# An antibody Fv against a bacterial winged helix protein

The binder covers a mixed surface on a bacterial winged helix DNA-binding domain-containing protein. An extended loop near the N-terminus offers exposed backbone, a group of polar and charged side chains lies where that loop enters a helix, and the C-terminal helix presents a hydrophobic face. Every structure and outcome here reflects a computed view of the interface, not a laboratory measurement.

Target sequence: MVGQIPALDGLIHERARLAIVTALASGESRTHTELRDLLQLTDGNLSVHARKLEDAGYLVCTKEFAGRTPRTSYRLTAEGRQAFDRYLAHLEQLVTTMRRL

Starting Fv: VH: QVQLVQSGAEVKKPGSSVKVSCKASGYTFTDYDMHWVRQAPGQGLEWMGIILLMFDLTYYNQRFKGRVTITADESTSTAYMELSSLRSEDTAVYYCARYEFEGFTLAYWGQGTLVTVSS VL: DIVMTQTPLSLSVTPGQPASISCRSSQSLFFRFGLTPLHWYLQKPGQSPQLLIYKVSNRASGVPDRFSGSGSGTDFTLKISRVEAEDVGVYYCMQTLLFPLTFGQGTKLEIK

Here is the predicted structure of the unmutated complex.
Amino acid sequence: MVGQIPALDGLIHERARLAIVTALASGESRTHTELRDLLQLTDGNLSVHARKLEDAGYLVCTKEFAGRTPRTSYRLTAEGRQAFDRYLAHLEQLVTTMRRL
Amino acid sequence: QVQLVQSGAEVKKPGSSVKVSCKASGYTFTDYDMHWVRQAPGQGLEWMGIILLMFDLTYYNQRFKGRVTITADESTSTAYMELSSLRSEDTAVYYCARYEFEGFTLAYWGQGTLVTVSS
Amino acid sequence: DIVMTQTPLSLSVTPGQPASISCRSSQSLFFRFGLTPLHWYLQKPGQSPQLLIYKVSNRASGVPDRFSGSGSGTDFTLKISRVEAEDVGVYYCMQTLLFPLTFGQGTKLEIK
Repeated sequence: MVGQIPALDGLIHERARLAIVTALASGESRTHTELRDLLQLTDGNLSVHARKLEDAGYLVCTKEFAGRTPRTSYRLTAEGRQAFDRYLAHLEQLVTTMRRL
Repeated sequence: QVQLVQSGAEVKKPGSSVKVSCKASGYTFTDYDMHWVRQAPGQGLEWMGIILLMFDLTYYNQRFKGRVTITADESTSTAYMELSSLRSEDTAVYYCARYEFEGFTLAYWGQGTLVTVSS
Repeated sequence: DIVMTQTPLSLSVTPGQPASISCRSSQSLFFRFGLTPLHWYLQKPGQSPQLLIYKVSNRASGVPDRFSGSGSGTDFTLKISRVEAEDVGVYYCMQTLLFPLTFGQGTKLEIK
């Protein structure tokens, strides 16, 4: 079986979602506001992409309260971390193949 | 509206090369992947390769043994596929297609370019 | 490479009758819960392929609800509940789990 290389995960392989997953790769949670500001996304854009990652099981969204104020935080799941590690490994395989050509 | 407009039909001799263009409009060209697929007359579809424009990386179907080169010009939002050392069995319609991330599939296709290889 | 096998390769249907096309992959196309990257395309005569169904069962925009997809693992089915004249063409299944991306051989649908 020559040349079977996994295709890149389309849930991660999108500019905004890749940025989100990368920003969460340390394993620490980030609030919606922190992530929005760090990545320079709109609230809607961040919410849409975070939901897609959550529906895939790659991140978890936790709603908390700071006093009476709701606060949304995001964190990668174990599955999300594994998917990101696989994404990076697959991207490295493509880079290696490009060098041999 | 996403549009992919390809260059016109070509007639080539065996051993020569062909370069097909695919001009993209209606989206941010460098944010998406571009694929190339061909179809010999009366035959099925065959995937040729991909360019990941976000990373400027390519990957090719090994069946072509290094005869395929996919490139892009960001300034004109145009992708190219070059097939070298043409053989008669390379006679086909060549398509560009844009990947849709959420669907994990090729949702937008060019109109196709017929390349005829004959003596 | 993942081999995609379609049956039948040709289908002749009386208008208004149902049609069913099978696609089998040489290995499981399961990616993760709720996601199997198996897709269906229709190529009408003289046209480019057009997306009908993505990820097994999701209809692409503008595709009539008489088209439906189902299946899992290695076995997938495209169904047309009532065939119409504009459904004529060649139907392809395609997988996007592994490079190279691969298509089935195609199923030509004709009207009797």

Binder residues carry H: or L: for the heavy or light chain, and target residues have no prefix. Numbering runs sequentially along each chain, without an antibody numbering scheme.

In the starting design, CDR-L3 follows the target loop from I5 to A7. CDR-H1 and CDR-H3 meet the region from D9 to R17, together with K52, while CDR-H2 covers much of the helical face from L91 to M98. Each variant is built on and compared with the reference, meaning the best design so far, initially the starting Fv.

## L:F30Q

L:F30, in CDR-L1, has no persistent contact with the target. Replacing it with glutamine leaves predicted affinity about the same. The glutamine finds no partner either, which suggests that this position contributes little directly. The reference keeps phenylalanine.

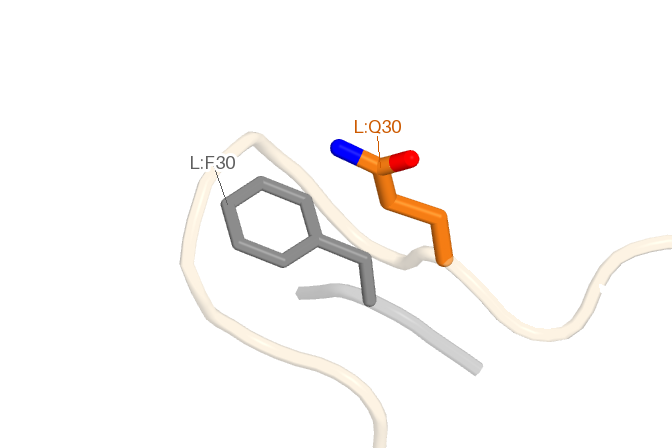
L:F30Q is shown with the old side chain in gray and the new one in orange; target residues, blue in close-ups, are too distant to appear here. In every panel, a dashed line is a polar contact in that particular model; the text follows the consensus of the predictions, so the two can differ.

## L:F99Y

L:F99, in CDR-L3, forms a backbone-to-backbone hydrogen bond with I5 and rests against A7 and L94. With tyrosine here, predicted affinity increases, and the variant becomes the reference.

Tyrosine preserves those interactions and adds packing against I5, while L:R32 gains a hydrogen bond to Y58. The added hydroxyl has no evident hydrogen-bond partner on the target, so the benefit may come from a closer fit of the light chain.

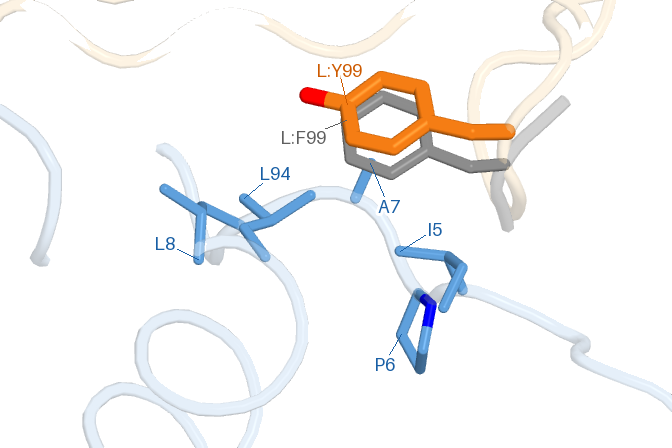
L:F99Y is shown with target residues I5, P6, A7, L8 and L94.

## H:D33Q

H:D33, in CDR-H1, hydrogen bonds to H13. Its replacement by the longer, neutral glutamine is predicted to weaken binding greatly, and aspartate stays.

The modelled complex is too uncertain for the new contacts to be described. A short carboxylate is a good partner for a histidine ring, and changing both reach and charge plausibly disrupts that pairing.

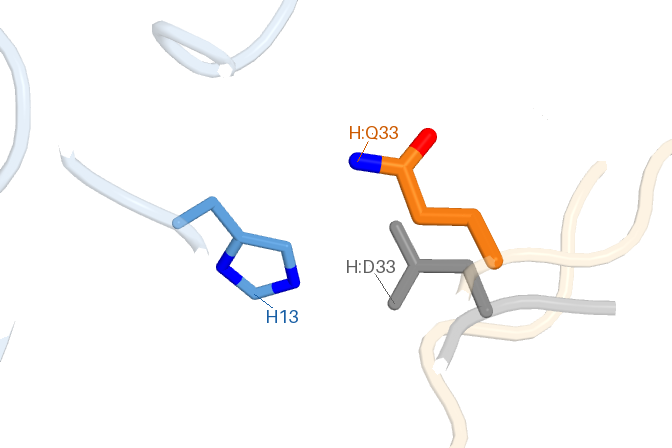
H:D33Q is shown beside target residue H13.

## H:L57F/H:Y59I

These CDR-H2 positions face the C-terminal helix. H:L57 lies against V95 and M98, and H:Y59 spans I5, L94 and T97. Predicted affinity decreases when they become phenylalanine and isoleucine, so neither replacement is kept.

H:F57 retains the leucine's partners and adds L94. H:I59 touches L94 and M98 but no longer reaches I5 or T97. Losing the tyrosine's bridge between loop and helix is a likely cost, although the bulkier residue at H:57 could also be responsible.

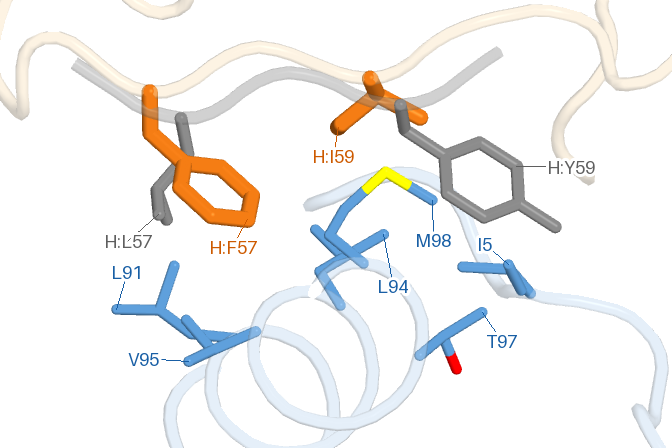
H:L57F/H:Y59I is shown with target residues I5, L91, L94, V95, T97 and M98.

## H:F104Y

The ring of H:F104, in CDR-H3, lies across D9, G10 and L11. Tyrosine at this position is predicted to strengthen binding and is carried forward.

The ring keeps its packing, and the residue now hydrogen bonds to D9 and to the backbone of L11. Elsewhere, H:M54 gains contact with H13. The hydroxyl probably helps by satisfying polar groups at the edge of a site that already suits an aromatic ring.

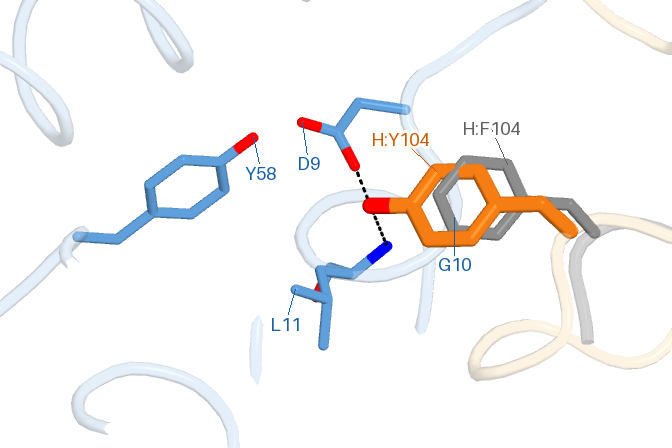
H:F104Y is shown with target residues D9, G10, L11 and Y58.

## H:T58S

H:T58, in CDR-H2, only grazes M98. Serine removes a methyl group, and predicted affinity decreases, leaving the reference unchanged.

Serine makes the same marginal contact, so the contacts do not explain the loss. The branched threonine may help hold its neighbours H:L57 and H:Y59 in position.

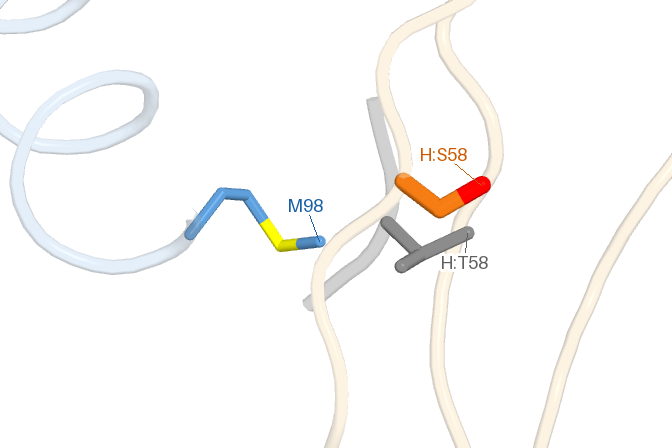
H:T58S is shown near target residue M98.

## H:E102D/L:F33K

H:E102, in CDR-H3, forms salt bridges with R17 and K52 and also packs against K52. L:F33, in CDR-L1, has no lasting target contact. Together, aspartate and lysine at these positions increase predicted affinity, and both enter the reference.

H:D102 keeps the glutamate's interactions, and L:K33 has no regular partner, so the contacts offer no clear cause. A shorter acid might hold the salt bridges with less loss of flexibility, or lysine might suit an exposed position better than phenylalanine. Neither replacement can be credited alone.

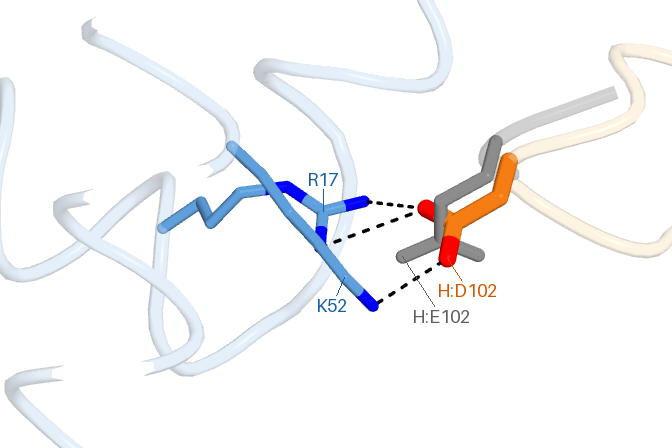
H:E102D is shown with target residues R17 and K52.

## H:D102G

Glycine removes the side chain with which H:D102 pairs with R17 and K52. Predicted affinity decreases sharply, and the reference retains aspartate.

H:G102 makes no sustained contact, and H:Y104 loses its packing against L11. New contacts from the H:T30 backbone to R15 and from H:F55 to L18 do not compensate. Since either acid engages this basic pair, the lost charge is the likeliest cause, perhaps compounded by a more flexible CDR-H3.

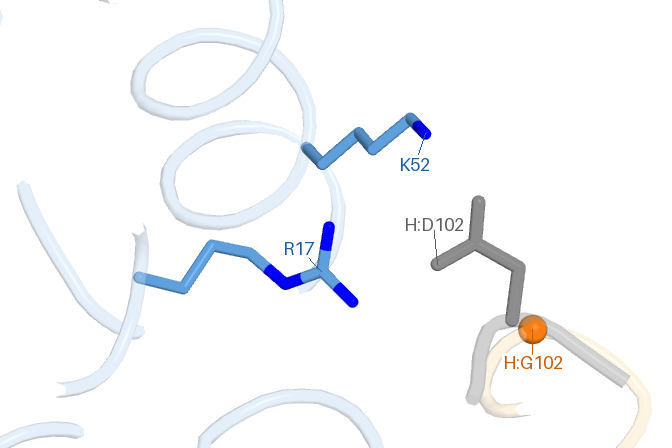
H:D102G is shown beside target residues R17 and K52.

## H:L52V

In the current reference, H:L52 of CDR-H2 sits against L8 and L94. Shortening it to valine has no clear effect on predicted affinity, and leucine stays.

Valine only brushes L8 and H13, while H:F55 gains packing against L18. That adjustment may offset the lost contact, or the leucine's packing may contribute little.

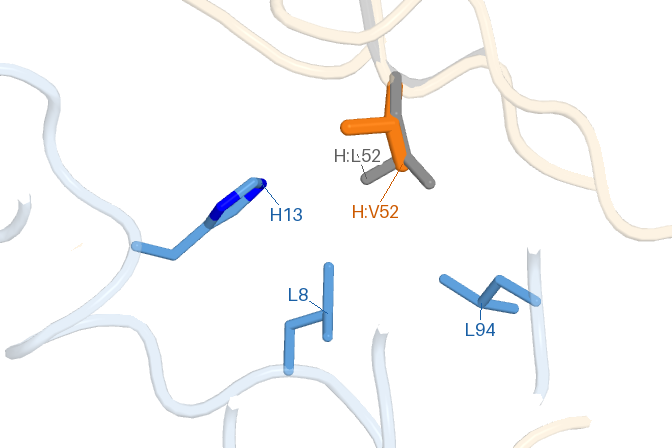
H:L52V is shown with target residues L8, H13 and L94.

## H:D33T

This variant replaces H:D33, the hydrogen-bond partner of H13, with the small, branched threonine. The result is a large decrease in predicted affinity, and the replacement is dropped.

Threonine stays at the fringe of H13 without forming the hydrogen bond. Both glutamine and threonine fare poorly, so polarity alone appears insufficient. The site probably depends on aspartate's charge, its geometry, or both.

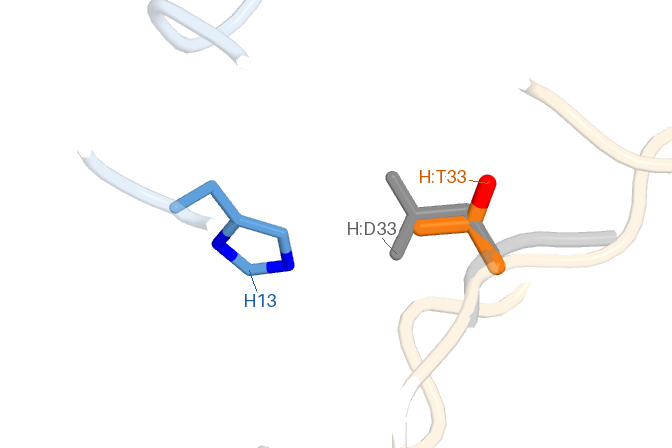
H:D33T is shown next to target residue H13.

## H:D31G/H:Y99Q

H:D31, in CDR-H1, packs against R15 and forms a salt bridge with it. H:Y99, in CDR-H3, has only glancing contact with L8 and G10. Replacing them with glycine and glutamine is predicted to weaken binding severely, so the reference stands.

The salt bridge disappears, with H:G31 merely skirting E14 and R15 and H:Q99 scarcely reaching H13. H:F101 loses contact with G10 and H13, and H:L57 with V95, although H:T30 gains hydrogen bonding to R15 and H:Y32 meets E14. The missing charge pair may matter, as may lost support for CDR-H3 from the tyrosine. This variant cannot separate them.

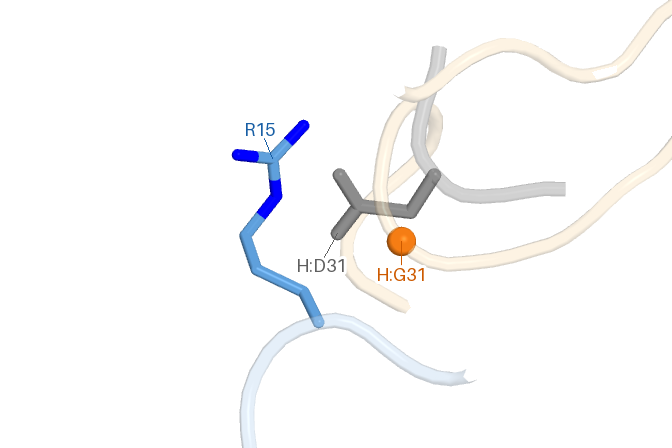
H:D31G is shown with target residue R15.

## L:R32Y

L:R32, in CDR-L1, lies against Y58 and hydrogen bonds to it. Predicted affinity holds roughly steady with tyrosine, and arginine remains in the reference.

The tyrosine packs against A83 and R86 instead, and neighbouring L:K33 gains packing and a salt bridge with E79. This loop seems able to trade one set of contacts for another of similar value.

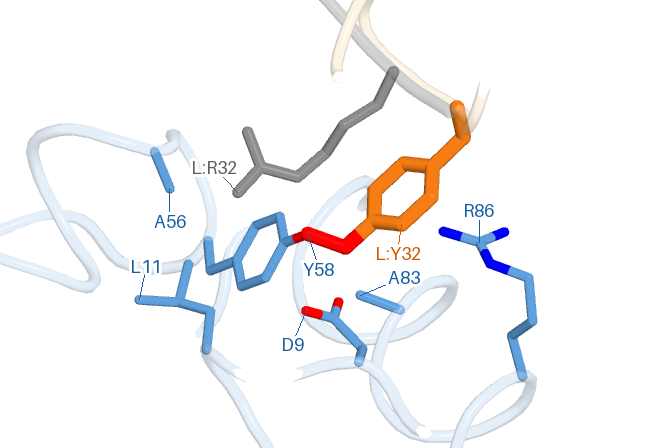
L:R32Y is shown with target residues D9, L11, A56, Y58, A83 and R86.

## H:Y104V

H:Y104 covers D9, G10 and L11, with hydrogen bonds to D9 and the L11 backbone. With valine in its place, predicted affinity decreases steeply, and tyrosine is retained.

Valine has no stable contact with the target. H:F101 also loses H13 and E14, H:L57 loses V95, and H:D31 comes close to the like-charged E14. New contacts from H:T30 to R15 and H:M54 to E14 do not make up the difference. Phenylalanine and tyrosine both reach this patch, suggesting that a ring here helps seat the wider heavy-chain interface.

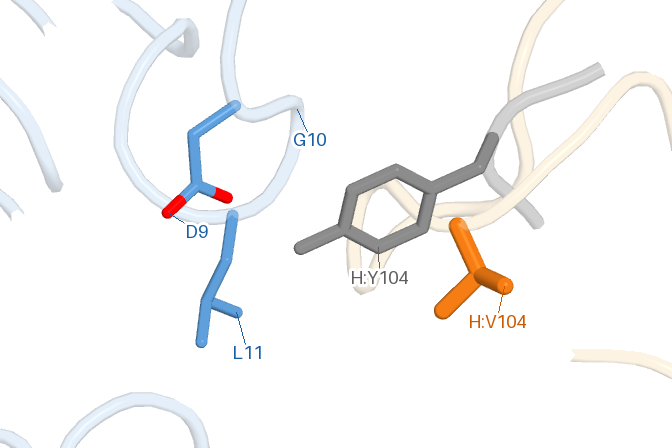
H:Y104V is shown with target residues D9, G10 and L11.

## L:L97E

L:L97, in CDR-L3, binds A7 through a hydrogen bond between their backbones. Glutamate leaves predicted affinity essentially unchanged and is not adopted.

The backbone bond persists, which probably explains why such a different side chain is tolerated. L:R32 gains a salt bridge with D9, without a net predicted benefit.

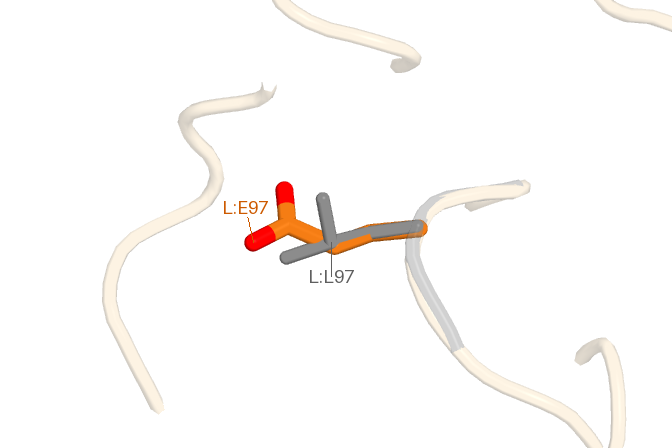
L:L97E is shown with no target residue near enough to be drawn.

## H:F101N

H:F101, in CDR-H3, packs against G10, H13 and E14. Asparagine here is predicted to weaken binding, so phenylalanine stays.

Asparagine keeps the G10 contact and hydrogen bonds to the H13 backbone, while the H:T30 backbone gains a bond to R15. Packing against H13 and E14 is lost. Broad coverage by a ring appears to be worth more here than the new polar interactions.

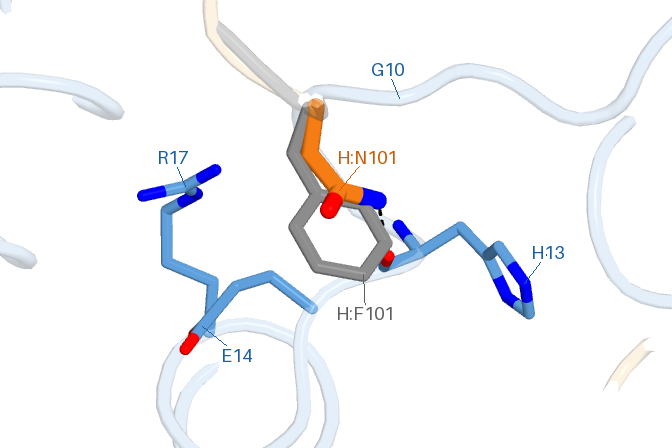
H:F101N is shown with target residues G10, H13, E14 and R17.

## The final design and what the target favors

The best design is the last reference, L:F99Y/H:F104Y/H:E102D/L:F33K, whose predicted affinity is far higher than that of the starting Fv. Its interface is modelled with confidence.

Final Fv: VH: QVQLVQSGAEVKKPGSSVKVSCKASGYTFTDYDMHWVRQAPGQGLEWMGIILLMFDLTYYNQRFKGRVTITADESTSTAYMELSSLRSEDTAVYYCARYEFDGYTLAYWGQGTLVTVSS VL: DIVMTQTPLSLSVTPGQPASISCRSSQSLFFRKGLTPLHWYLQKPGQSPQLLIYKVSNRASGVPDRFSGSGSGTDFTLKISRVEAEDVGVYYCMQTLLYPLTFGQGTKLEIK

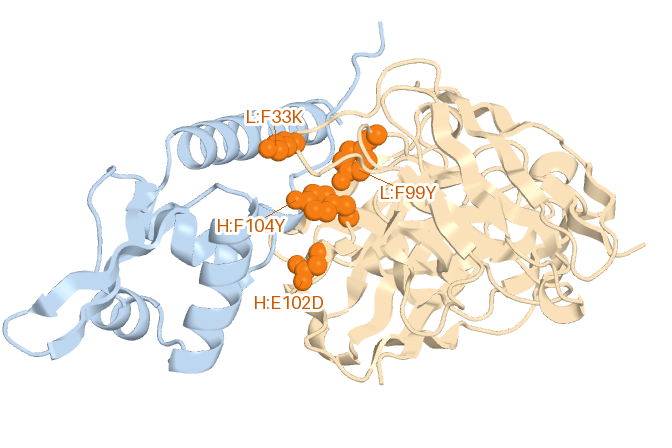
The whole final complex is shown with the target in pale blue, the binder in pale orange and the side chains that differ from the start as orange spheres.

The predictions favor acidic side chains facing the target's histidine and basic residues: aspartate at H:33 for H13, and an acid at H:102 for R17 and K52. An acid at H:31 opposite R15 also looks useful, although the evidence comes from a paired replacement.

They also favor aromatic rings along the N-terminal segment. Tyrosine at H:104 combines packing with hydrogen bonds around D9 and L11, phenylalanine at H:101 covers G10, H13 and E14, and tyrosine at L:99 links the loop to L94. Against the hydrophobic helix, H:L57, H:T58 and H:Y59 are preferred over the alternatives tried.

L:30, L:32, L:97 and H:52 each tolerate the one replacement tested and appear to leave room for variation. The changes to avoid, on these predictions, are neutralizing the interface acids and exchanging the contacting aromatic rings for smaller side chains, even when the smaller residue offers a new hydrogen bond.